Antibody substitutions against an AMP-binding enzyme C-terminal domain-containing protein

Target, the AMP-binding enzyme C-terminal domain-containing protein from Amniota: SAAWKEPWAGPCAGAELSLCSPRYRIGPFEVESALIEHPAVAEAAVVSSPDPVRGEVVKAFIVVTPAFVSHDREKLTLELQQHVKKATAPYKYPRKVEFVQDLPKTVSGKIQRKVLKNKEWARV

Starting antibody, numbered sequentially along VH and VL: VH: EVQLQQSGPELVKPGASVKISCKASGYTFTSQNYHWVKQSHGKSLEWVGYTDWLDGETGYNQKFKSKATLTLDNSSRTAYMELRSLTSEDSAVYYCVRVISYNWDKFKDYWGQGTTLTVSS VL: DIKMTQSPSSMYASLGERVTITCKASQGKYNWLSWFQQKPGKSPKTLIYRASNLADGVPSRFSGSGSGQDYSLTISSLEYEDMGIYYCLQWSYNTNTFGAGTKLELK

Predicted complex (target, then binder):
Amino acid sequence: SAAWKEPWAGPCAGAELSLCSPRYRIGPFEVESALIEHPAVAEAAVVSSPDPVRGEVVKAFIVVTPAFVSHDREKLTLELQQHVKKATAPYKYPRKVEFVQDLPKTVSGKIQRKVLKNKEWARV
Amino acid sequence: EVQLQQSGPELVKPGASVKISCKASGYTFTSQNYHWVKQSHGKSLEWVGYTDWLDGETGYNQKFKSKATLTLDNSSRTAYMELRSLTSEDSAVYYCVRVISYNWDKFKDYWGQGTTLTVSS
Amino acid sequence: DIKMTQSPSSMYASLGERVTITCKASQGKYNWLSWFQQKPGKSPKTLIYRASNLADGVPSRFSGSGSGQDYSLTISSLEYEDMGIYYCLQWSYNTNTFGAGTKLELK
């Protein structure tokens, strides 16, 4: 059956003038799931990021797989963005991508997306 | 190095339309937007709108929403601004601007050379 | 709507003088303000982005300050090549707004 789209957990989900369509809201997990399907992605975390052009945008933090460590980061960014665009709504791709060595985790291994989001918004 | 080359000057009659182009060269793909800026002779600058470099999403200054149409041809790395129903008030220099936003600490823009539009009866 | 009040509209200054130009936004939360210099017949050139960050290749005598609604551009010691028109721009998504400009002329 057609699943109801979850409200976006970050600011992008509620913003009619940002990357999210009123008819379609893409939660961070949908974007993360699409990213994880790509062979270059070992781990992904998606948060909102403040942006002068759109107010806020979807940003992905990516840990690359060993096979892709030496790949050109700009080309890989485009490849990941196009992958998400095809796998979700075209305008829902992460407008920003940052490659990191690791992601912040709890002692149980759960990714701390709120830590990432808070750090993003503290820079403003 | 990023460079933007705009189409040459235009002299047009009132009521006509014009399409100004902005071709990007000298870079690899990265997340960025094309913005358009109007400079009226002897007056301040006005932001017209943007086009997303990857999917063509646009945003407009409300003042220009009925005047301008912004498009992108990714295959030619060229952004376009079409201005319609031209009047003498549309006579201006129009700039394209590529805006790159990496993260919080970085924000770069690159300006085209400008395209002069003269609307004359 | 957002209104940018840029002051002064024009000024004369001597070589070596400290020059300050201001912009006041009617609204604003962030420091997403840029300063541009434009010389006759040329495209604007970015001097400062995000209120206080010096753009690549811009001399260190230029500096910016401010946040929220009040912003300043300072030239610590005016040089001959600094003559031109200066503009501010507040990036506030579909309401991006330029100041009216400040013409800086040699005394």
């Amino acid at each position: 059956s057609a699943a109801w789209k979850e409200p976006w957990a970050g600011p992008c989900a509620g913003a009619e003038l940002s990357l999210c369509s009123p008819r379609y809201r893409i939660g961070p997990f949908e974007v993360e799931s699409a990213l994880i399907e790509h062979p270059a992605v070992a781990e992904a975390a998606v948060v909102s990021s403040p942006d002068p052009v759109r107010g806020e945008v979807v940003k992905a933090f990516i840990v690359v797989t060993p096979a892709f460590v030496s790949h050109d980061r700009e080309k890989l960014t485009l490849e990941l963005q196009q992958h998400v665009k095809k796998a979700t709504a075209p305008y829902k791709y992460p407008r920003k991508v940052e490659f990191v060595q690791d992601l912040p985790k709890t002692v149980s291994g759960k990714i701390q997306r709120k830590v990432l989001k808070n750090k993003e918004w503290a820079r403003v | 190095e990023v460079q933007l080359q705009q189409s040459g000057p235009e002299l047009v009659k009132p009521g006509a339309s014009v399409k100004i182009s902005c071709k990007a060269s000298g870079y690899t793909f990265t997340s960025q937007n094309y913005h358009w800026v109007k400079q009226s002779h002897g007056k301040s600058l006005e932001w017209v709108g943007y086009t997303d470099w990857l999917d063509g999403e646009t945003g407009y200054n409300q003042k220009f929403k009925s005047k301008a149409t912004l498009t992108l041809d990714n295959s030619s790395r060229t952004a376009y601004m079409e201005l319609r129903s031209l009047t003498s008030e549309d006579s201006a220099v129009y700039y394209c601007v590529r805006v790159i936003s990496y993260n919080w600490d970085k924000f770069k823009d690159y300006w085209g050379q400008g395209t002069t539009l003269t609307v004359s009866s | 709507d957002i209104k940018m009040t840029q002051s002064p509209s024009s000024m004369y200054a001597s070589l070596g003088e400290r020059v300050t130009i201001t912009c006041k936004a009617s609204q604003g939360k962030y420091n997403w303000l840029s300063w541009f210099q434009q010389k006759p017949g040329k495209s604007p050139k970015t001097l400062i982005y995000r209120a206080s960050n010096l753009a690549d290749g811009v001399p260190s005598r230029f500096s910016g300050s401010g946040s929220g609604q009040d912003y300043s551009l300072t030239i610590s010691s005016l040089e001959y090549e600094d003559m031109g028109i200066y503009y501010c721009l507040q990036w506030s998504y579909n309401t991006n707004t330029f100041g009216a400009g400040t013409k800086l002329e040699l005394k």

All structures and binding changes here are computational predictions, not observations.

What happens to affinity when VH N33D, VH L54D and VL Y93W are introduced? VH N33 grazes target R54. VH L54 rests against target Y93, its backbone hydrogen-bonded to target K85. VL Y93 lies against target R54 and G55 and shares a backbone hydrogen bond with target P52.

Prediction: Affinity falls, and the starting antibody remains the incumbent. No reliable pose emerges, and no single substitution can be blamed.

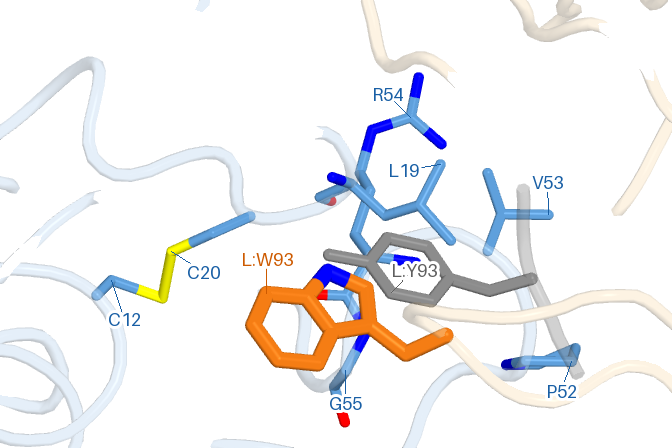
VL Y93W near target P52, R54 and G55, with the old side chain gray, the new one orange and target residues blue. Throughout, dashed lines are the polar contacts of just the one model drawn; the description keeps to bonds found in a majority of the models.

Is VH D55E with VH W104Y affinity-enhancing, affinity-reducing or neutral? VH D55 touches target Y93 and salt-bridges to target R95. VH W104 contacts target P50, E120, R123 and V124, hydrogen-bonding to the glutamate.

Prediction: Affinity-reducing. Both substitutions keep their chemical class, but the pose is uncertain and their effects cannot be separated.

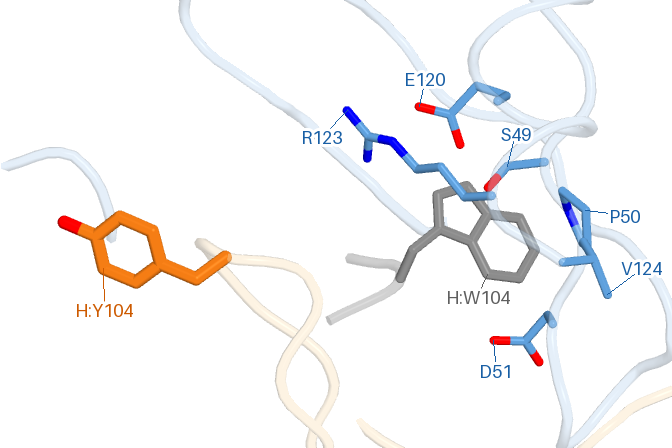
VH W104Y overlaid on the earlier pose, near target P50, E120, R123 and V124.

Does VH D52Q with VL W32L strengthen the antibody's hold? VH D52 salt-bridges to target R54 and R95 and hydrogen-bonds to target Y93. VL W32 covers target P50, D51 and P52.

Prediction: No, binding gets weaker, with no dependable pose. Removing a charge beside two arginines or a broad ring beside two prolines could each be responsible.

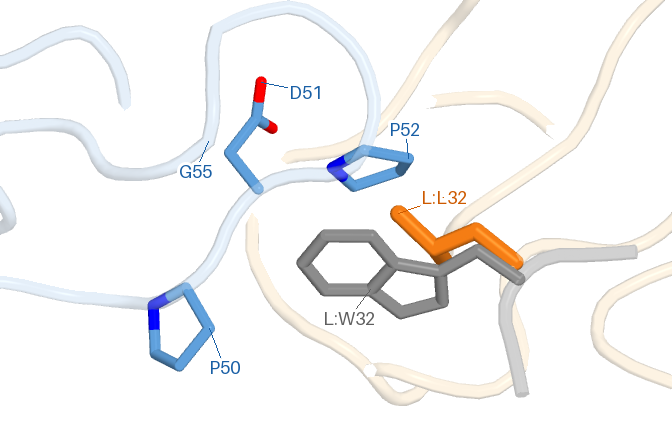
VL W32L overlaid on the earlier pose, near target P50, D51 and P52.

Does VL Y30F bring stronger binding than the incumbent's? The tyrosine leans on target V124.

Prediction: No, binding weakens. The new contacts are unresolved, but since only the hydroxyl is removed, that group may contribute.

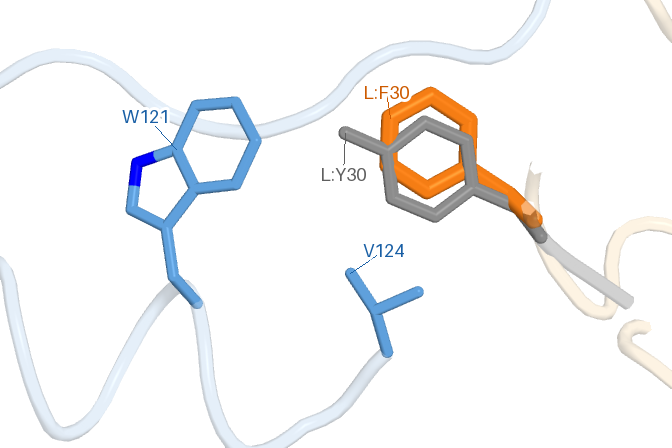
VL Y30F near target W121 and V124.

How does affinity respond to VH L54P, VL R50E and VL Y93S? VH L54 meets target K85 and Y93, VL R50 brushes target R123, and VL Y93 meets target P52, R54 and G55.

Prediction: Affinity falls. A backbone constraint, a charge reversal and a lost ring arrive together, with no trustworthy pose to distinguish them.

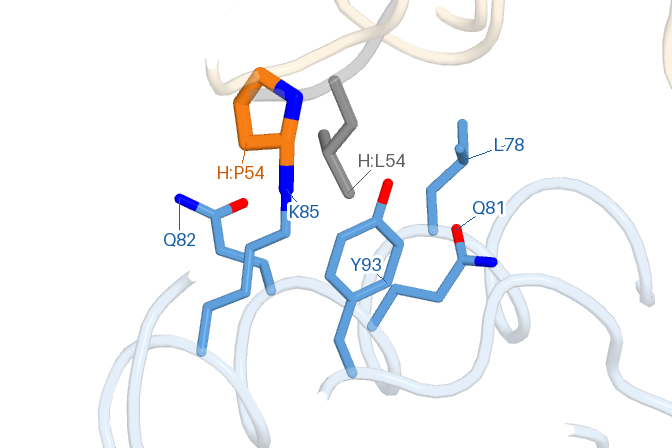
VH L54P near target L78, K85 and Y93.

Is VH L54E affinity-enhancing, affinity-reducing or neutral? This CDR-H2 leucine sits against target Y93 while its backbone bonds to target K85.

Prediction: Affinity-reducing. The glutamate cannot be placed reliably, but the site seems to prefer a nonpolar side chain despite the nearby lysine. The unfavorable design containing VH L54D is consistent with that.

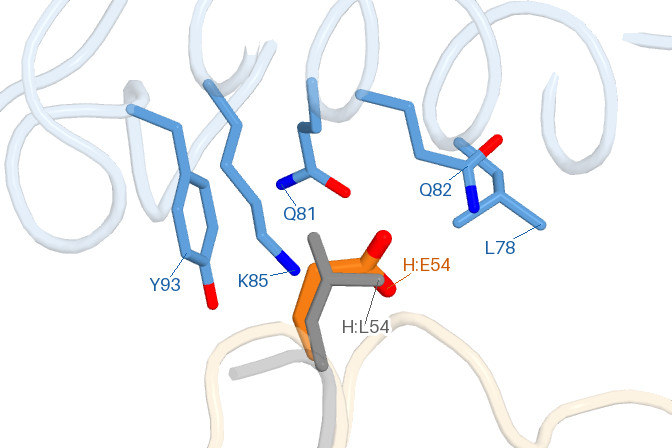
VH L54E overlaid on the earlier pose, near target L78, K85 and Y93.

Does VL Y30P tighten the hold on the target? It replaces the CDR-L1 ring touching target V124.

Prediction: No, binding gets weaker, and the pose is uncertain. Proline may distort the loop, though the phenylalanine result suggests that tyrosine itself is useful.

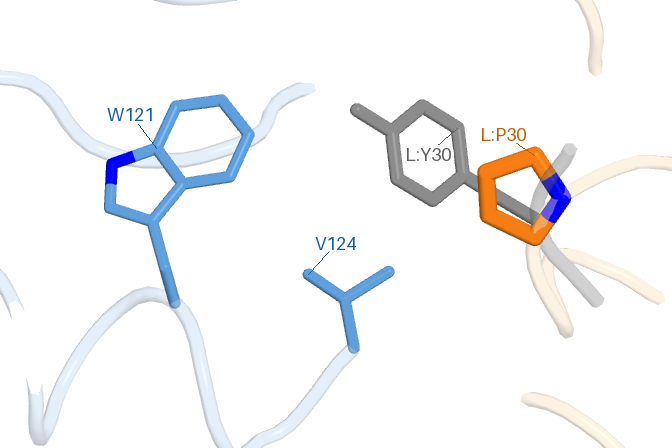
VL Y30P near target W121 and V124.

Does VL Y93G bind more strongly than the incumbent? This CDR-L3 tyrosine lies against target R54 and G55, its backbone bonded to that of target P52.

Prediction: No, binding weakens, without a settled pose. Lost packing or added flexibility may be the cause. The designs carrying tryptophan or serine here also fit a preference for tyrosine, without isolating it.

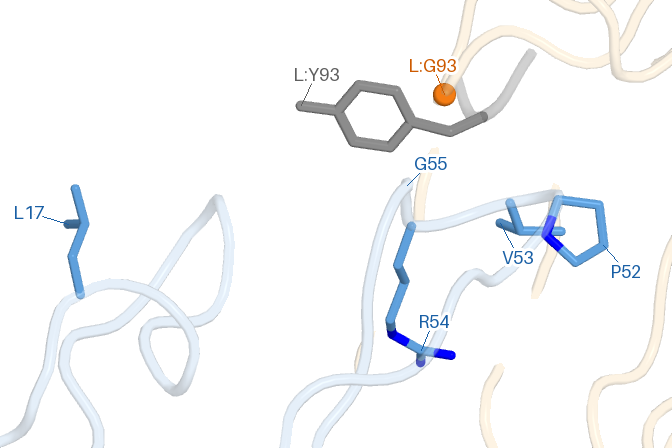
VL Y93G near target P52, R54 and G55.

What happens to affinity with VL N96L? The CDR-L3 asparagine only just reaches target P52.

Prediction: Affinity falls. No reliable pose results, and so slight an original contact does not explain the loss.

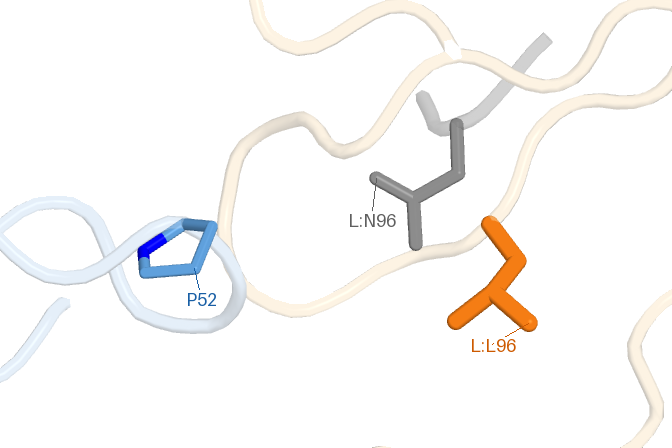
VL N96L near target P52.

Is VH Y50V affinity-enhancing, affinity-reducing or neutral? This CDR-H2 tyrosine presses against target V53 and R54.

Prediction: Affinity-reducing. The new geometry is unclear, but valine is probably too short to cover the same surface.

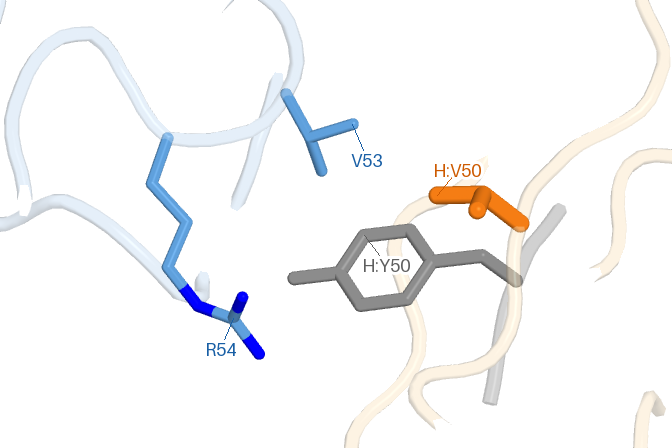
VH Y50V near target V53 and R54.

Do VH T28S, VH F29Y and VH F107W strengthen the antibody's hold? In CDR-H1, VH T28 hydrogen-bonds to target E74, and VH F29 skims target E74 and L78. In CDR-H3, VH F107 has no lasting target contact.

Prediction: Yes, binding strengthens, and this design becomes the incumbent. VH Y29 settles against target helix residues K75 and L78, VH W107 reaches target P52, and VH S28 makes no steady contact. Elsewhere, VH D105 gains a salt bridge to target R123 and VL W32 meets target G55, while VL Y93 loses its backbone bond to target P52. Added aromatic packing plausibly outweighs the lost hydrogen bonds, though no substitution earns the credit alone.

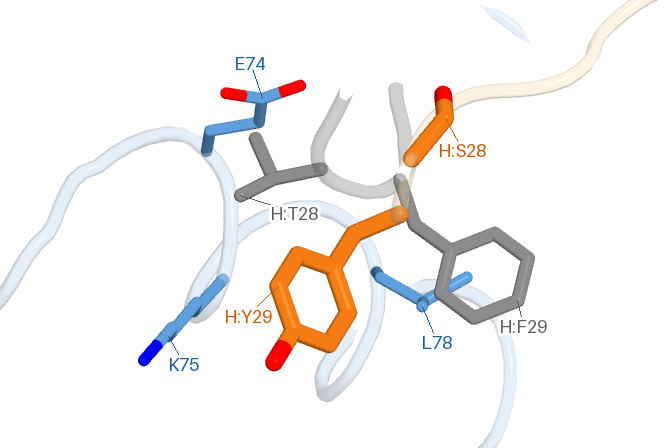
VH F29Y and VH T28S near target E74, K75 and L78.

Does VH N33L with VH D55V bring stronger binding than the new incumbent's? VH N33 now hydrogen-bonds to target R54. VH D55 still touches target Y93 and pairs with target R95.

Prediction: No, binding weakens sharply, with no dependable pose. Two nonpolar replacements probably deprive the target arginines of polar partners, though either substitution could dominate.

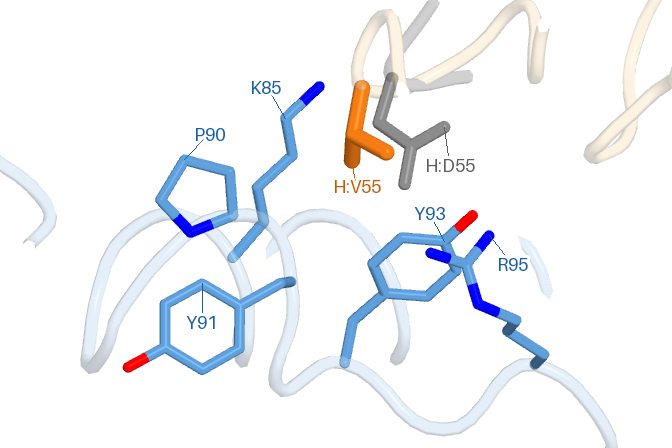
VH D55V near target K85, Y93 and R95.

What happens to affinity when VH N33D is introduced alone? It replaces the CDR-H1 amide bonded to target R54.

Prediction: Affinity rises sharply, giving a new incumbent. VH D33 salt-bridges to both target R54 and R95, so a negative charge in a similarly sized side chain likely explains the gain. VH S31 gains a hydrogen bond to the target R95 backbone and VH D52 packs against target Y93, while VH D55 and VH E57 give up their bridges to target R95. The first design also carries VH N33D, so its loss probably reflects the accompanying substitutions or the different background.

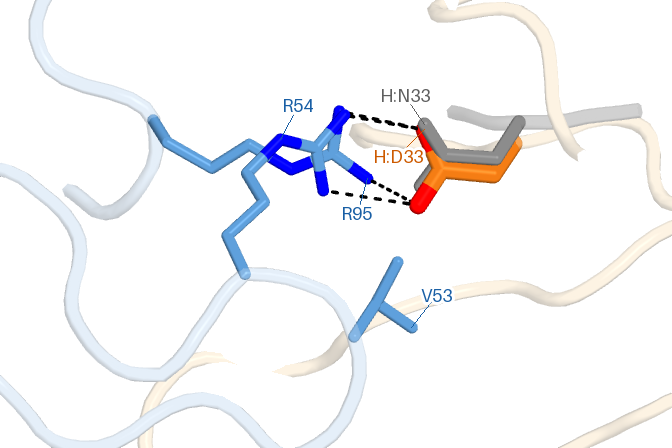
VH N33D near target V53, R54 and R95.

Is VH S101T with VH W104S affinity-enhancing, affinity-reducing or neutral? Both lie in CDR-H3, where VH S101 has no persistent target contact and VH W104 now rests only on target R123.

Prediction: Affinity-enhancing, and both are carried forward. VH T101 lightly touches target D51 and R95, VH S104 makes no stable contact, and VH W53 gains a hydrogen bond to target Y93. The local contacts do not readily explain the gain, which may be indirect.

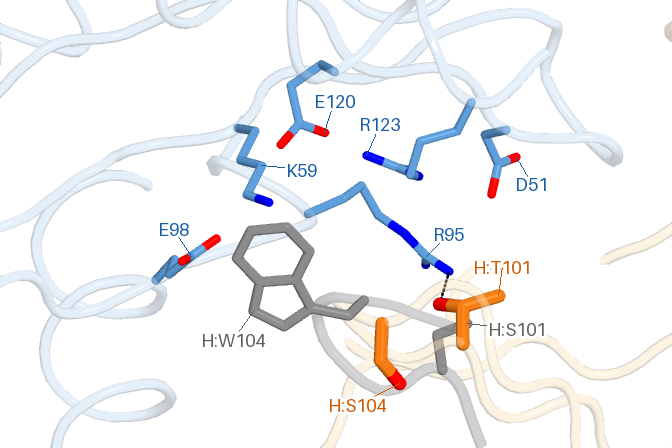
VH W104S and VH S101T near target D51, R95, E120 and R123.

Does VH Y29N strengthen the hold on the target? The tyrosine lies along target E74, K75 and L78.

Prediction: No, binding stays roughly where it is, and the incumbent is kept. VH N29 still meets target E74 and L78, suggesting that the ring and its contact with target K75 are dispensable.

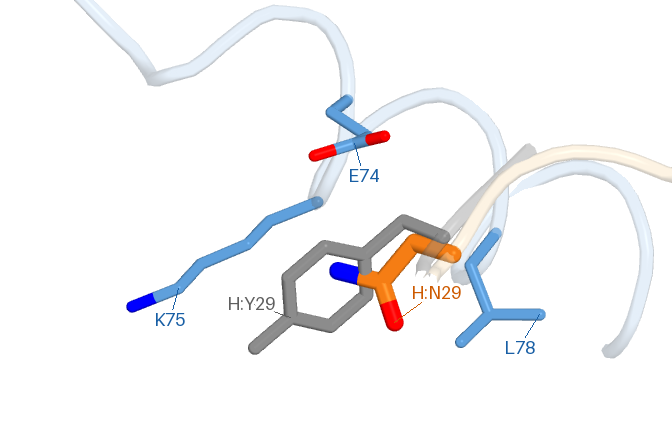
VH Y29N near target E74, K75 and L78.

The best design carries VH T28S, F29Y, N33D, S101T, W104S and F107W with VL unchanged, and is predicted to bind far more strongly than the start: VH: EVQLQQSGPELVKPGASVKISCKASGYSYTSQDYHWVKQSHGKSLEWVGYTDWLDGETGYNQKFKSKATLTLDNSSRTAYMELRSLTSEDSAVYYCVRVITYNSDKWKDYWGQGTTLTVSS VL: DIKMTQSPSSMYASLGERVTITCKASQGKYNWLSWFQQKPGKSPKTLIYRASNLADGVPSRFSGSGSGQDYSLTISSLEYEDMGIYYCLQWSYNTNTFGAGTKLELK

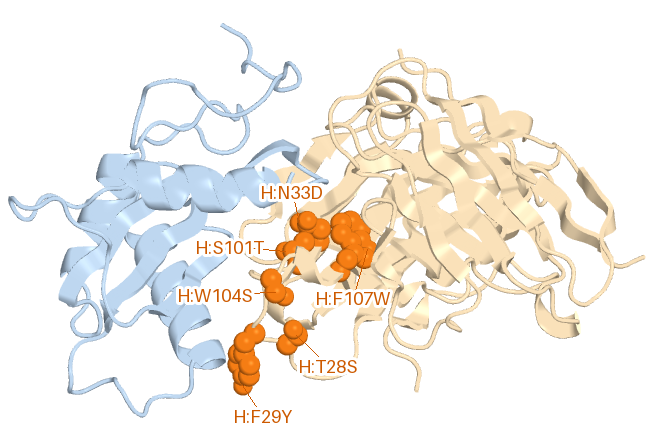
The final complex, with the target pale blue, the antibody pale orange and side chains that differ from the start as orange spheres.

The predictions favor aspartates at VH 33 and 52 facing target R54 and R95, with the clearest evidence for VH D33. Other acids, VH E57 and VH D105, pair with target K92 and R123 respectively. Aromatics cover the target stretch from P50 to G55: VH Y50 and W107, and VL W32, W91 and Y93. VH W53 and L54 supply nonpolar surface for target L78 and Y93, and VL Y30 suits target V124. VH 29 accepts tyrosine or asparagine, and VH 104 can be small, at least alongside VH T101.

The predictions disfavor shrinking VH Y50 or VL Y93, putting glutamate at VH 54 or leucine at VL 96, exchanging VL Y30 for phenylalanine or proline, and making VH 33 and 55 nonpolar together.